# Designing a minibinder against an actinomycete sigma-70 factor

The target is a DNA-directed RNA polymerase sigma-70 factor from Actinomycetes, one of the proteins that guide bacterial RNA polymerase to promoters. The site is mostly helical, with a hydrophobic patch of leucine, valine, alanine and tryptophan side chains alongside arginines and acidic residues.

Target sequence: MTDAERFTSIYDAHHRQVYGYAVTRAGREHADDVVADTFLVAWRRVREIPATPLPWLLGVARNVARERFRDEVRQGAIAAELRTWIREAEDDVAEHVTDRAAVLHALSGLSEDDRELLTLTAWHGLSARDAARVVGCSTATFFVRLHRARKRLQEAMTATPRTDRRARTALTEEYS

Starting binder, 72 residues: SVSFNEKMIRHMLLNLQFQDAMEKVEGDPEARREAEEIYREIRRRINEARTREELDELEREFNRRFEPYLRR

Here is the predicted structure of the unmutated complex.
Amino acid sequence: MTDAERFTSIYDAHHRQVYGYAVTRAGREHADDVVADTFLVAWRRVREIPATPLPWLLGVARNVARERFRDEVRQGAIAAELRTWIREAEDDVAEHVTDRAAVLHALSGLSEDDRELLTLTAWHGLSARDAARVVGCSTATFFVRLHRARKRLQEAMTATPRTDRRARTALTEEYS
Amino acid sequence: SVSFNEKMIRHMLLNLQFQDAMEKVEGDPEARREAEEIYREIRRRINEARTREELDELEREFNRRFEPYLRR
């Protein structure tokens, strides 16, 4: 297989997931630039890409997004995307609207780091080991951080004057 | 057509239910393996879905297949 054939195969298999990651990290406005730069790196280094390319590609995309855009610019773009997604979820008449809106609202309140861990595992389906390589920490550290991020997401979907899980019902009942 | 955010949110909701199930079946390796297979199958089908109706059907199918693991 030539370098060009290998690159094309990797691009076809993974470009959509790299795009999705780029949107969650830099917003839709900047996602195409992140993808383009990521695959320029992949083309230059095609012989270095592992047999399972996705974690390597997301690591490159992560570096591209952080180096290309200041935190403030990325946060503004991500905030705009979240507002759009929340509005779309709230306009839907199905019963599942309250769950989707609740997840989006909870995600908007999490730190960028927590959102990253959740999207890498839940949306991209990476193992803890592979996701740890993307973010640059040990697998053990990643497990601890992921558990805390998941717990914070669940708590953000429910709220009370004290710690409890009963507030989740209040969010659901408001729309039922 | 299916928007980008709909698939992302469906994956997040699915993962929350899956993690809840994994805690409940922690002591039952066979149930754990079964639940993991269902989760992987449904995730793949979400990625392949082209319509909101397909995603809604997948969500209902997952809820039916996962209920036994969530009630433990």

All structures and binding effects described here come from computational prediction, and none has been measured in a laboratory.

Helix 1 of the starting binder supplies most of the interface, laying Met8, Ile9, Met12, Leu13 and Leu16 against the target. Helix 2 reaches it through Arg43, and helix 3 through Arg52. Each round mutates the current lead, meaning the best binder so far, and is judged against it.

## The polar rim and the ends of helix 1

Round 1 makes Glu23Asp, and predicted binding is essentially unchanged. Glu23, toward the end of helix 1, forms a salt bridge with target Arg150. Aspartate keeps the charge but is one carbon shorter and finds no lasting partner, which suggests that this bridge contributes little. The starting design remains the current lead.

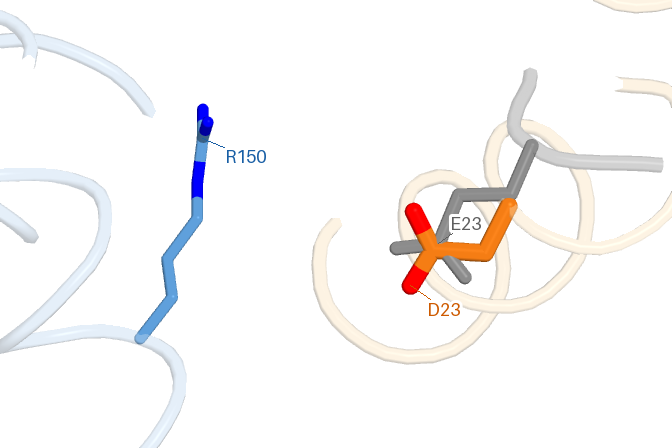
Glu23Asp beside target Arg150, with the old side chain in gray, the new one in orange and the target in blue. In every panel, a dashed line is a polar contact in that particular model; the discussion ignores those that don't recur across predictions.

With Gln19Glu in round 2, computed binding holds level. Both side chains lie against target Arg150 from helix 1. An acid next to an arginine looks attractive, but no salt bridge appears in the model, and Gln19 stays.

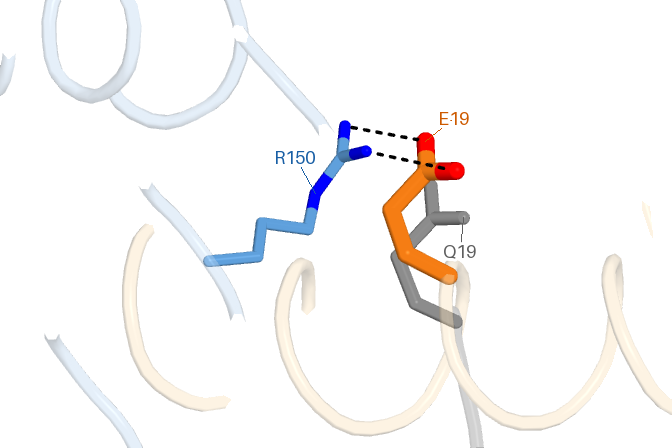
Gln19Glu with target Arg150.

Round 3 pairs Phe4Val with Arg43Pro, and predicted affinity stays about the same. Near the start of helix 1, Phe4 rests on target Gly20, whereas valine meets target Arg16 and Trp123. Proline gives up Arg43's hydrogen bonds to the backbone of target Ala122 and Trp123 and only grazes His124. The binder also shifts, and its His11 picks up a hydrogen bond to the Ala122 backbone, which may offset the loss. Neither mutation is kept.

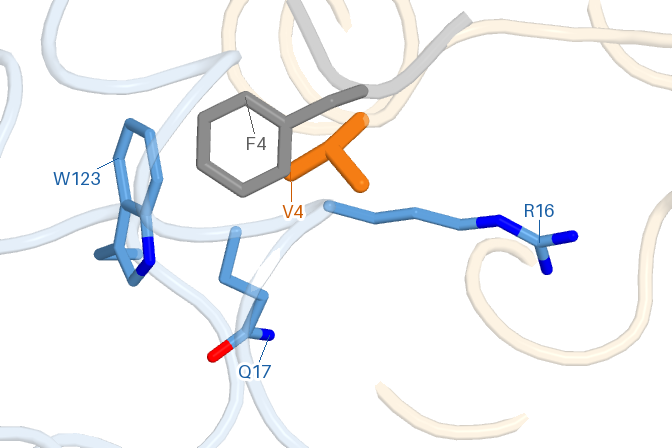
Phe4Val with target Arg16, Gln17 and Trp123, the old binder superimposed on the new pose.

Arg52Glu, in round 4, makes no real difference to predicted binding. Arg52 on helix 3 pairs with target Asp92. Glutamate faces that aspartate with a like charge but forms its own salt bridge to target Arg100. With both signs of charge within reach, the reversal plausibly trades one partner for another. The current lead keeps Arg52.

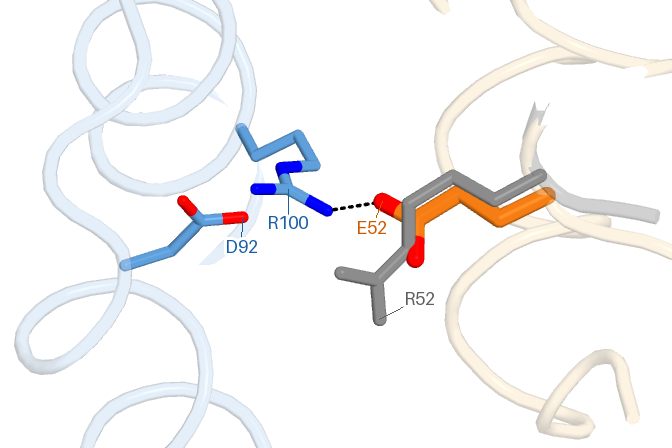
Arg52Glu with target Asp92 and Arg100.

## The hydrophobic face and the helices behind it

Round 5 combines Ile9Gln and Met12Ala, and predicted affinity falls. In the current lead, Ile9 sits against target Arg100, Val103 and Leu104, while Met12 reaches target Leu118, Ala122 and Leu153. The mutant cannot be placed reliably on the target, so its contacts are unknown. A polar amide and a lone methyl group probably cover this greasy surface poorly, though their effects cannot be separated. Both are dropped.

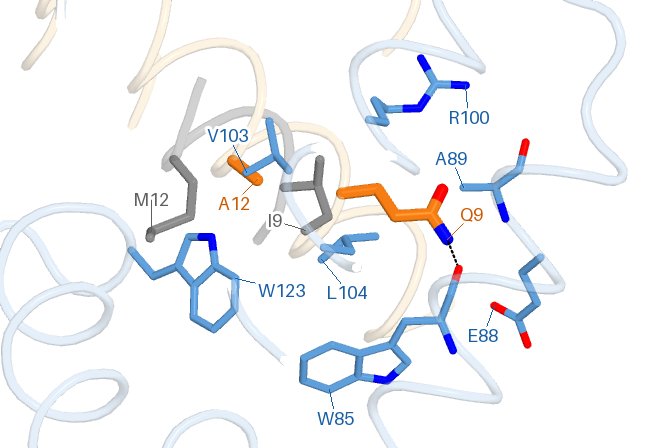
Ile9Gln and Met12Ala with target residues including Arg100, Val103, Leu104 and Trp123.

The round 6 variant, Tyr39Ile with Glu59Phe, is expected to be a weaker binder. Tyr39 on helix 2 only brushes target Ala122, and Glu59 on helix 3 has no consistent target partner. The mutant's placement is again uncertain, and the contacts do not explain the decline. An effect on the binder's own fold is possible. The current lead is unchanged.

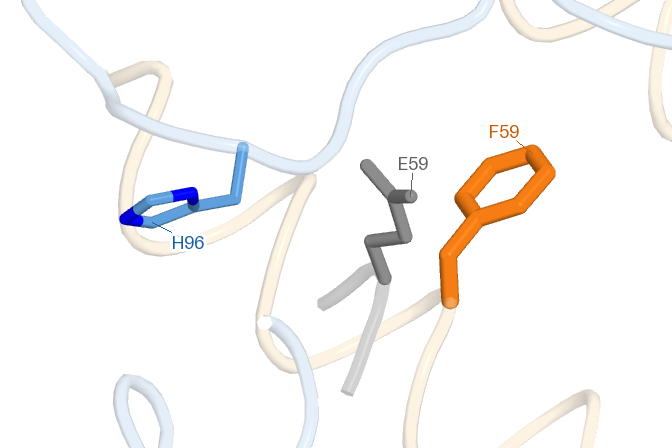
Glu59Phe with target His96.

Round 7 makes Ile9Val, and predicted affinity rises sharply. Valine touches the same target residues as isoleucine: Arg100, Val103 and Leu104. Nearby, binder Met12 exchanges target Ala122 for Thr119. Valine is still hydrophobic and beta-branched but has one carbon fewer, so it may let helix 1 seat more comfortably, although the contacts hardly account for so large a gain. This variant becomes the current lead.

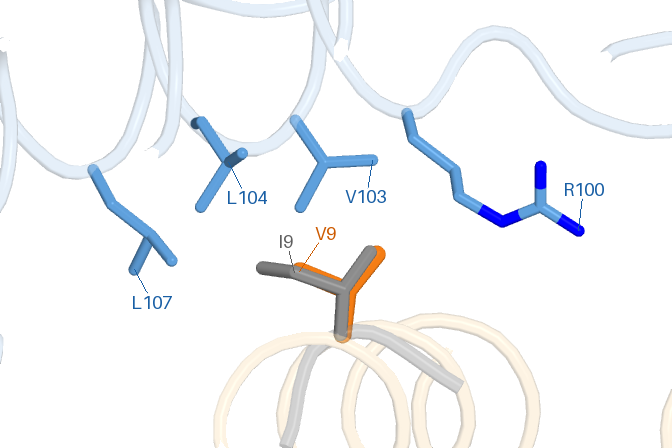
Ile9Val with target Arg100, Val103, Leu104 and Leu107.

Asn15Trp and Glu23Asp come together in round 8, and computed binding goes up. Asn15, midway along helix 1, touches target Ala122 and hydrogen-bonds to Arg150. Tryptophan loses that bond but spreads across target Leu118, Thr121, Ala122, Leu146 and Arg150. Binder position 23 goes from skimming target His147 to a salt bridge with Arg150.

A broad indole ring suits both leucines and the flat end of an arginine. Since Glu23Asp alone is neutral in round 1, tryptophan is the likelier cause, though that comparison uses an earlier background. Both mutations enter the current lead.

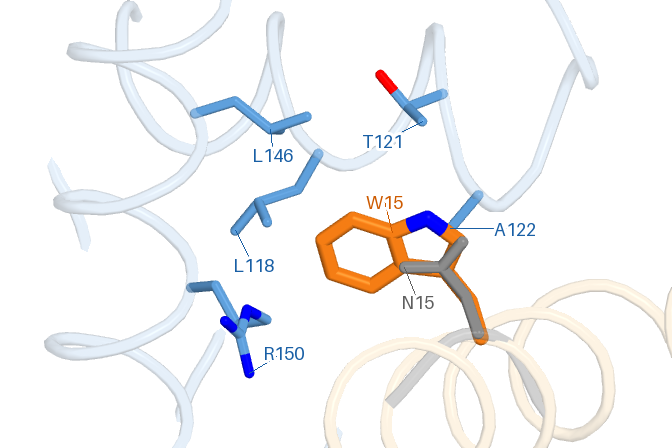
Asn15Trp with target Leu118, Thr121, Ala122, Leu146 and Arg150.

## Outer surfaces and interface edges

Round 9 tries Glu59Gln, with no appreciable change in predicted affinity. Neither side chain at this helix 3 position holds a steady contact with the target, so removing the charge presumably has little to act on. Glu59 is retained.

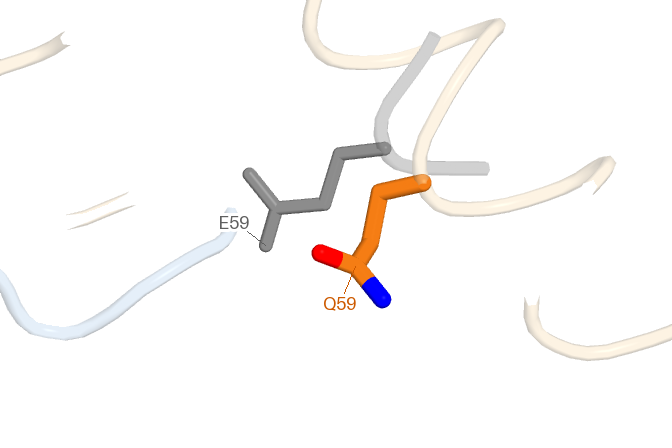
Glu59Gln, with no target residue near enough to show.

After Arg32Glu in round 10, computed binding is much as before. This helix 2 position does not engage the target with either charge, which probably explains why a full reversal is tolerated. The mutation is not carried forward.

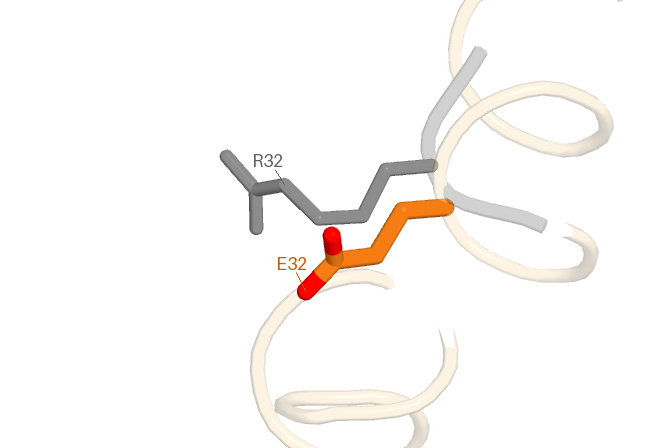
Arg32Glu, with no target residue within drawing range.

Round 11 introduces Asp23Gly and Arg52Phe, and predicted binding remains comparable. Their salt bridges to target Arg150 and Asp92 both disappear: glycine has no partner, and phenylalanine only skims target Asp92 and Arg100. Binder Glu59 gains a hydrogen bond to target Thr98, which could compensate, but both bridges look dispensable. That also supports Trp15 as the source of the round 8 gain. The current lead stands.

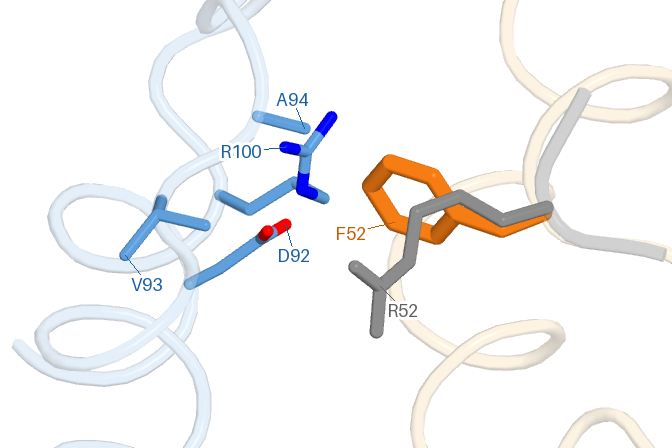
Arg52Phe with target Asp92, Val93, Ala94 and Arg100.

## Around target Trp123

His11Phe in round 12 leaves predicted affinity about where it is. Both rings lean on target Trp123 from helix 1, so histidine's polar nitrogens appear unnecessary for this contact. His11 stays.

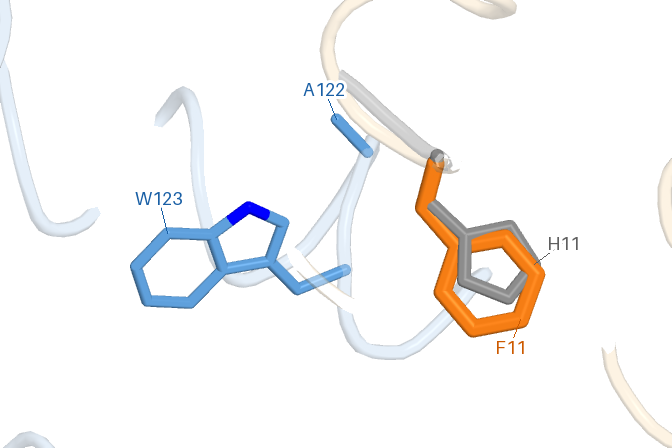
His11Phe with target Ala122 and Trp123.

Round 13 couples Tyr39Trp with Arg52Val, and computed binding goes down steeply. Tyr39's light touch on target Thr121 and Ala122 is lost, as is Arg52's bridge to target Asp92, and neither replacement makes a lasting contact. Binder Arg43 also loses its hydrogen bonds to the backbone of target Ala122 and Trp123.

Position 52 tolerates glutamate and phenylalanine, so the missing bridge is an unlikely explanation. Tyr39 is also replaced in round 6, hinting that it helps position helix 2. It is never changed alone, however, and valine's modest helix propensity could contribute. The pair is discarded.

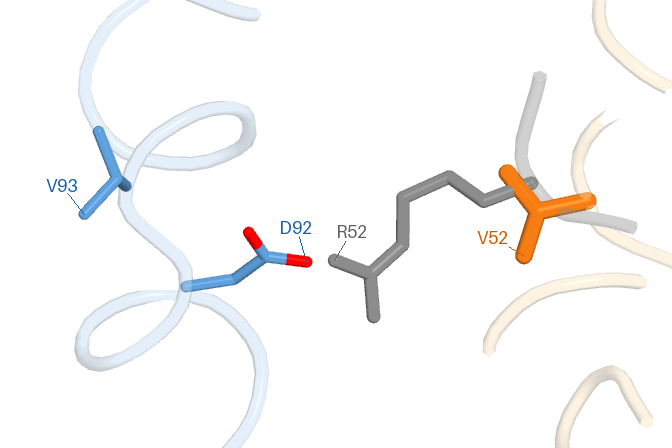
Arg52Val with target Asp92 and Val93.

Phe4Tyr and Asp23Lys, in round 14, give predicted binding on a par with the current lead. Phe4 here contacts target Gly20, Val23 and Trp85, while tyrosine settles among Arg16, Tyr19, Gly20 and Trp123, apparently an equally good place for a ring. Lysine gives up the bridge to target Arg150, again without evident cost. Neither is adopted.

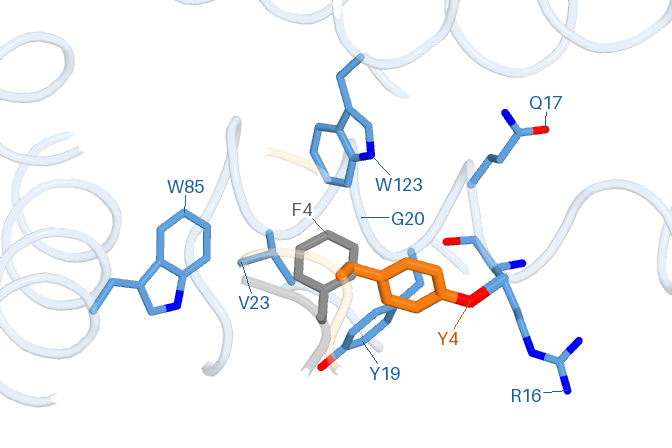
Phe4Tyr with target residues including Arg16, Tyr19, Gly20, Val23, Trp85 and Trp123.

Round 15 makes Arg43His, and computed binding is effectively the same. Histidine preserves the hydrogen bonds to the backbone of target Ala122 and Trp123 and adds contact with Gly125. Backbone groups do not need a charged partner, which may be why the smaller side chain serves as well. Arg43 remains.

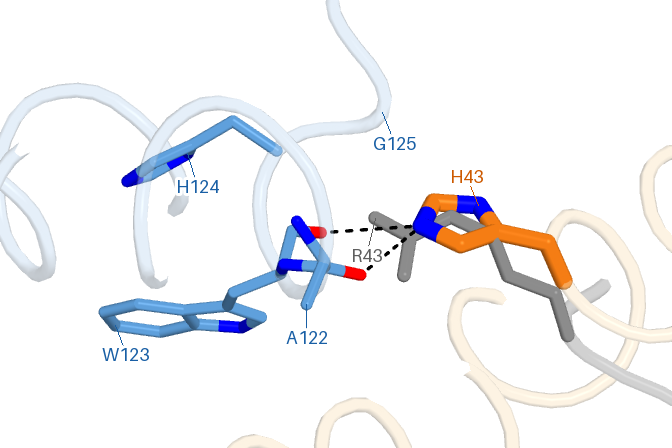
Arg43His with target Ala122, Trp123, His124 and Gly125.

## Helix 1 and the target's arginines

With Arg10Tyr in round 16, predicted binding is stronger. Binder Arg10 lies against target Arg100, putting positive charges side by side. Tyrosine keeps the contact and adds a hydrogen bond to that arginine, so relief of repulsion and a better polar match are likely reasons. Binder Phe4 also gains contacts with target Gln17 and His124 and a backbone hydrogen bond to Trp123, while binder Asn5 loses its bond to target Glu88. Tyr10 joins the current lead.

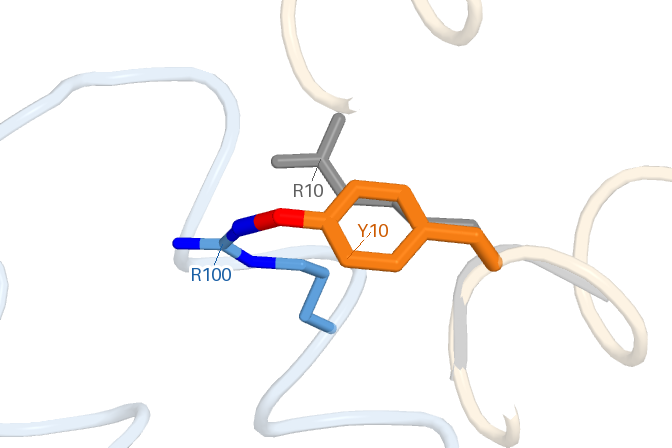
Arg10Tyr with target Arg100.

Round 17 brings Phe4Arg and Arg43Tyr, and predicted affinity falls. Phe4 nestles among target Arg16, Gln17, Trp123 and His124, whereas arginine touches only Gly20 and lacks the backbone hydrogen bond. Tyr43 still bonds to the target backbone, at Trp123 and Gly125 instead of Ala122 and Trp123. Position 4 has accepted valine and tyrosine, so a positive charge near target Arg16 may be the problem, but the bulky Tyr43 cannot be ruled out. Neither is kept.

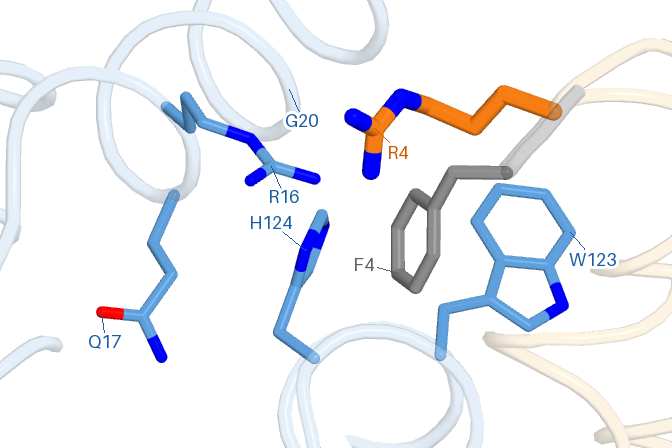
Phe4Arg with target Arg16, Gln17, Gly20, Trp123 and His124.

In round 18, His11Ile plus Asp20Leu is expected to give a much weaker binder. Isoleucine still contacts target Trp123, as histidine does. Asp20 has a salt bridge to target Arg150 and a hydrogen bond to Gln154, while leucine can form neither and only grazes target Arg150, Ala170 and Leu171. Binder Phe4 also loses its backbone bond to Trp123. Stripping Asp20's polar interactions is a plausible cause, but removing the ring at position 11 may matter too. The current lead is retained.

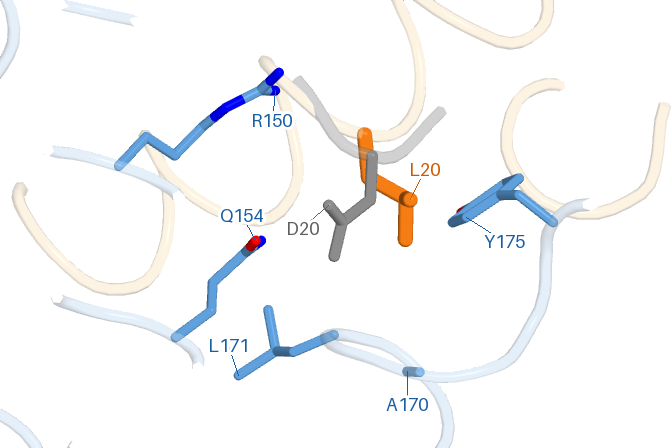
Asp20Leu with target Arg150, Gln154, Ala170, Leu171 and Tyr175.

## The whole interface

The best design overall is the round 16 variant, carrying Ile9Val, Arg10Tyr, Asn15Trp and Glu23Asp. Its predicted binding is far stronger than that of the start, and its interface is modelled with confidence.

Final sequence: SVSFNEKMVYHMLLWLQFQDAMDKVEGDPEARREAEEIYREIRRRINEARTREELDELEREFNRRFEPYLRR

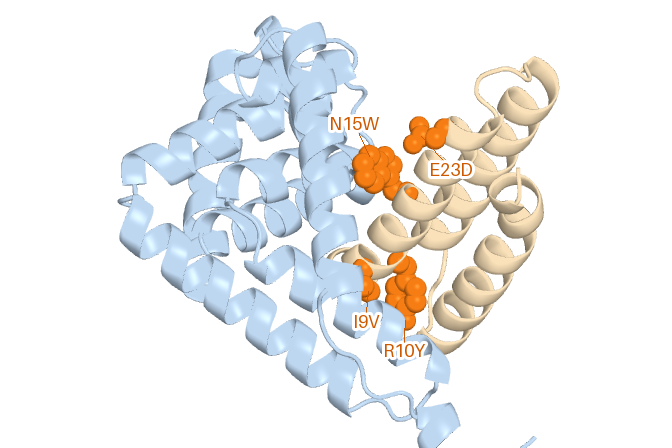
The final complex, with the target in pale blue, the binder in pale orange and side chains that differ from the start as orange spheres.

The predictions favor a hydrophobic stripe along binder helix 1. Met8 meets target Trp85 and Trp123, Met12 sits among target Val103, Leu107, Leu118 and Leu153, and binder Leu13 and Leu16 extend the stripe. Size appears to matter locally: position 9 prefers valine to isoleucine, while position 15 seems to reward a large aromatic reaching target Leu118 and Leu146.

Beside the stripe, they favor a neutral, hydrogen-bonding ring at binder position 10, facing target Arg100. Less directly, they support keeping the binder uncharged at 4, with a ring at 11, aspartate at 20 and tyrosine at 39. The charge changes tried at binder positions 19, 23, 32, 52 and 59 offer no clear gain.

The predictions argue against a positive charge at position 10. They also disfavor a polar residue at 9 combined with a truncated 12, arginine at 4 with tyrosine at 43, aliphatic replacements at 11 and 20 together, and both combinations that replace Tyr39. Those warnings apply to the pairs, since no variant separates their members.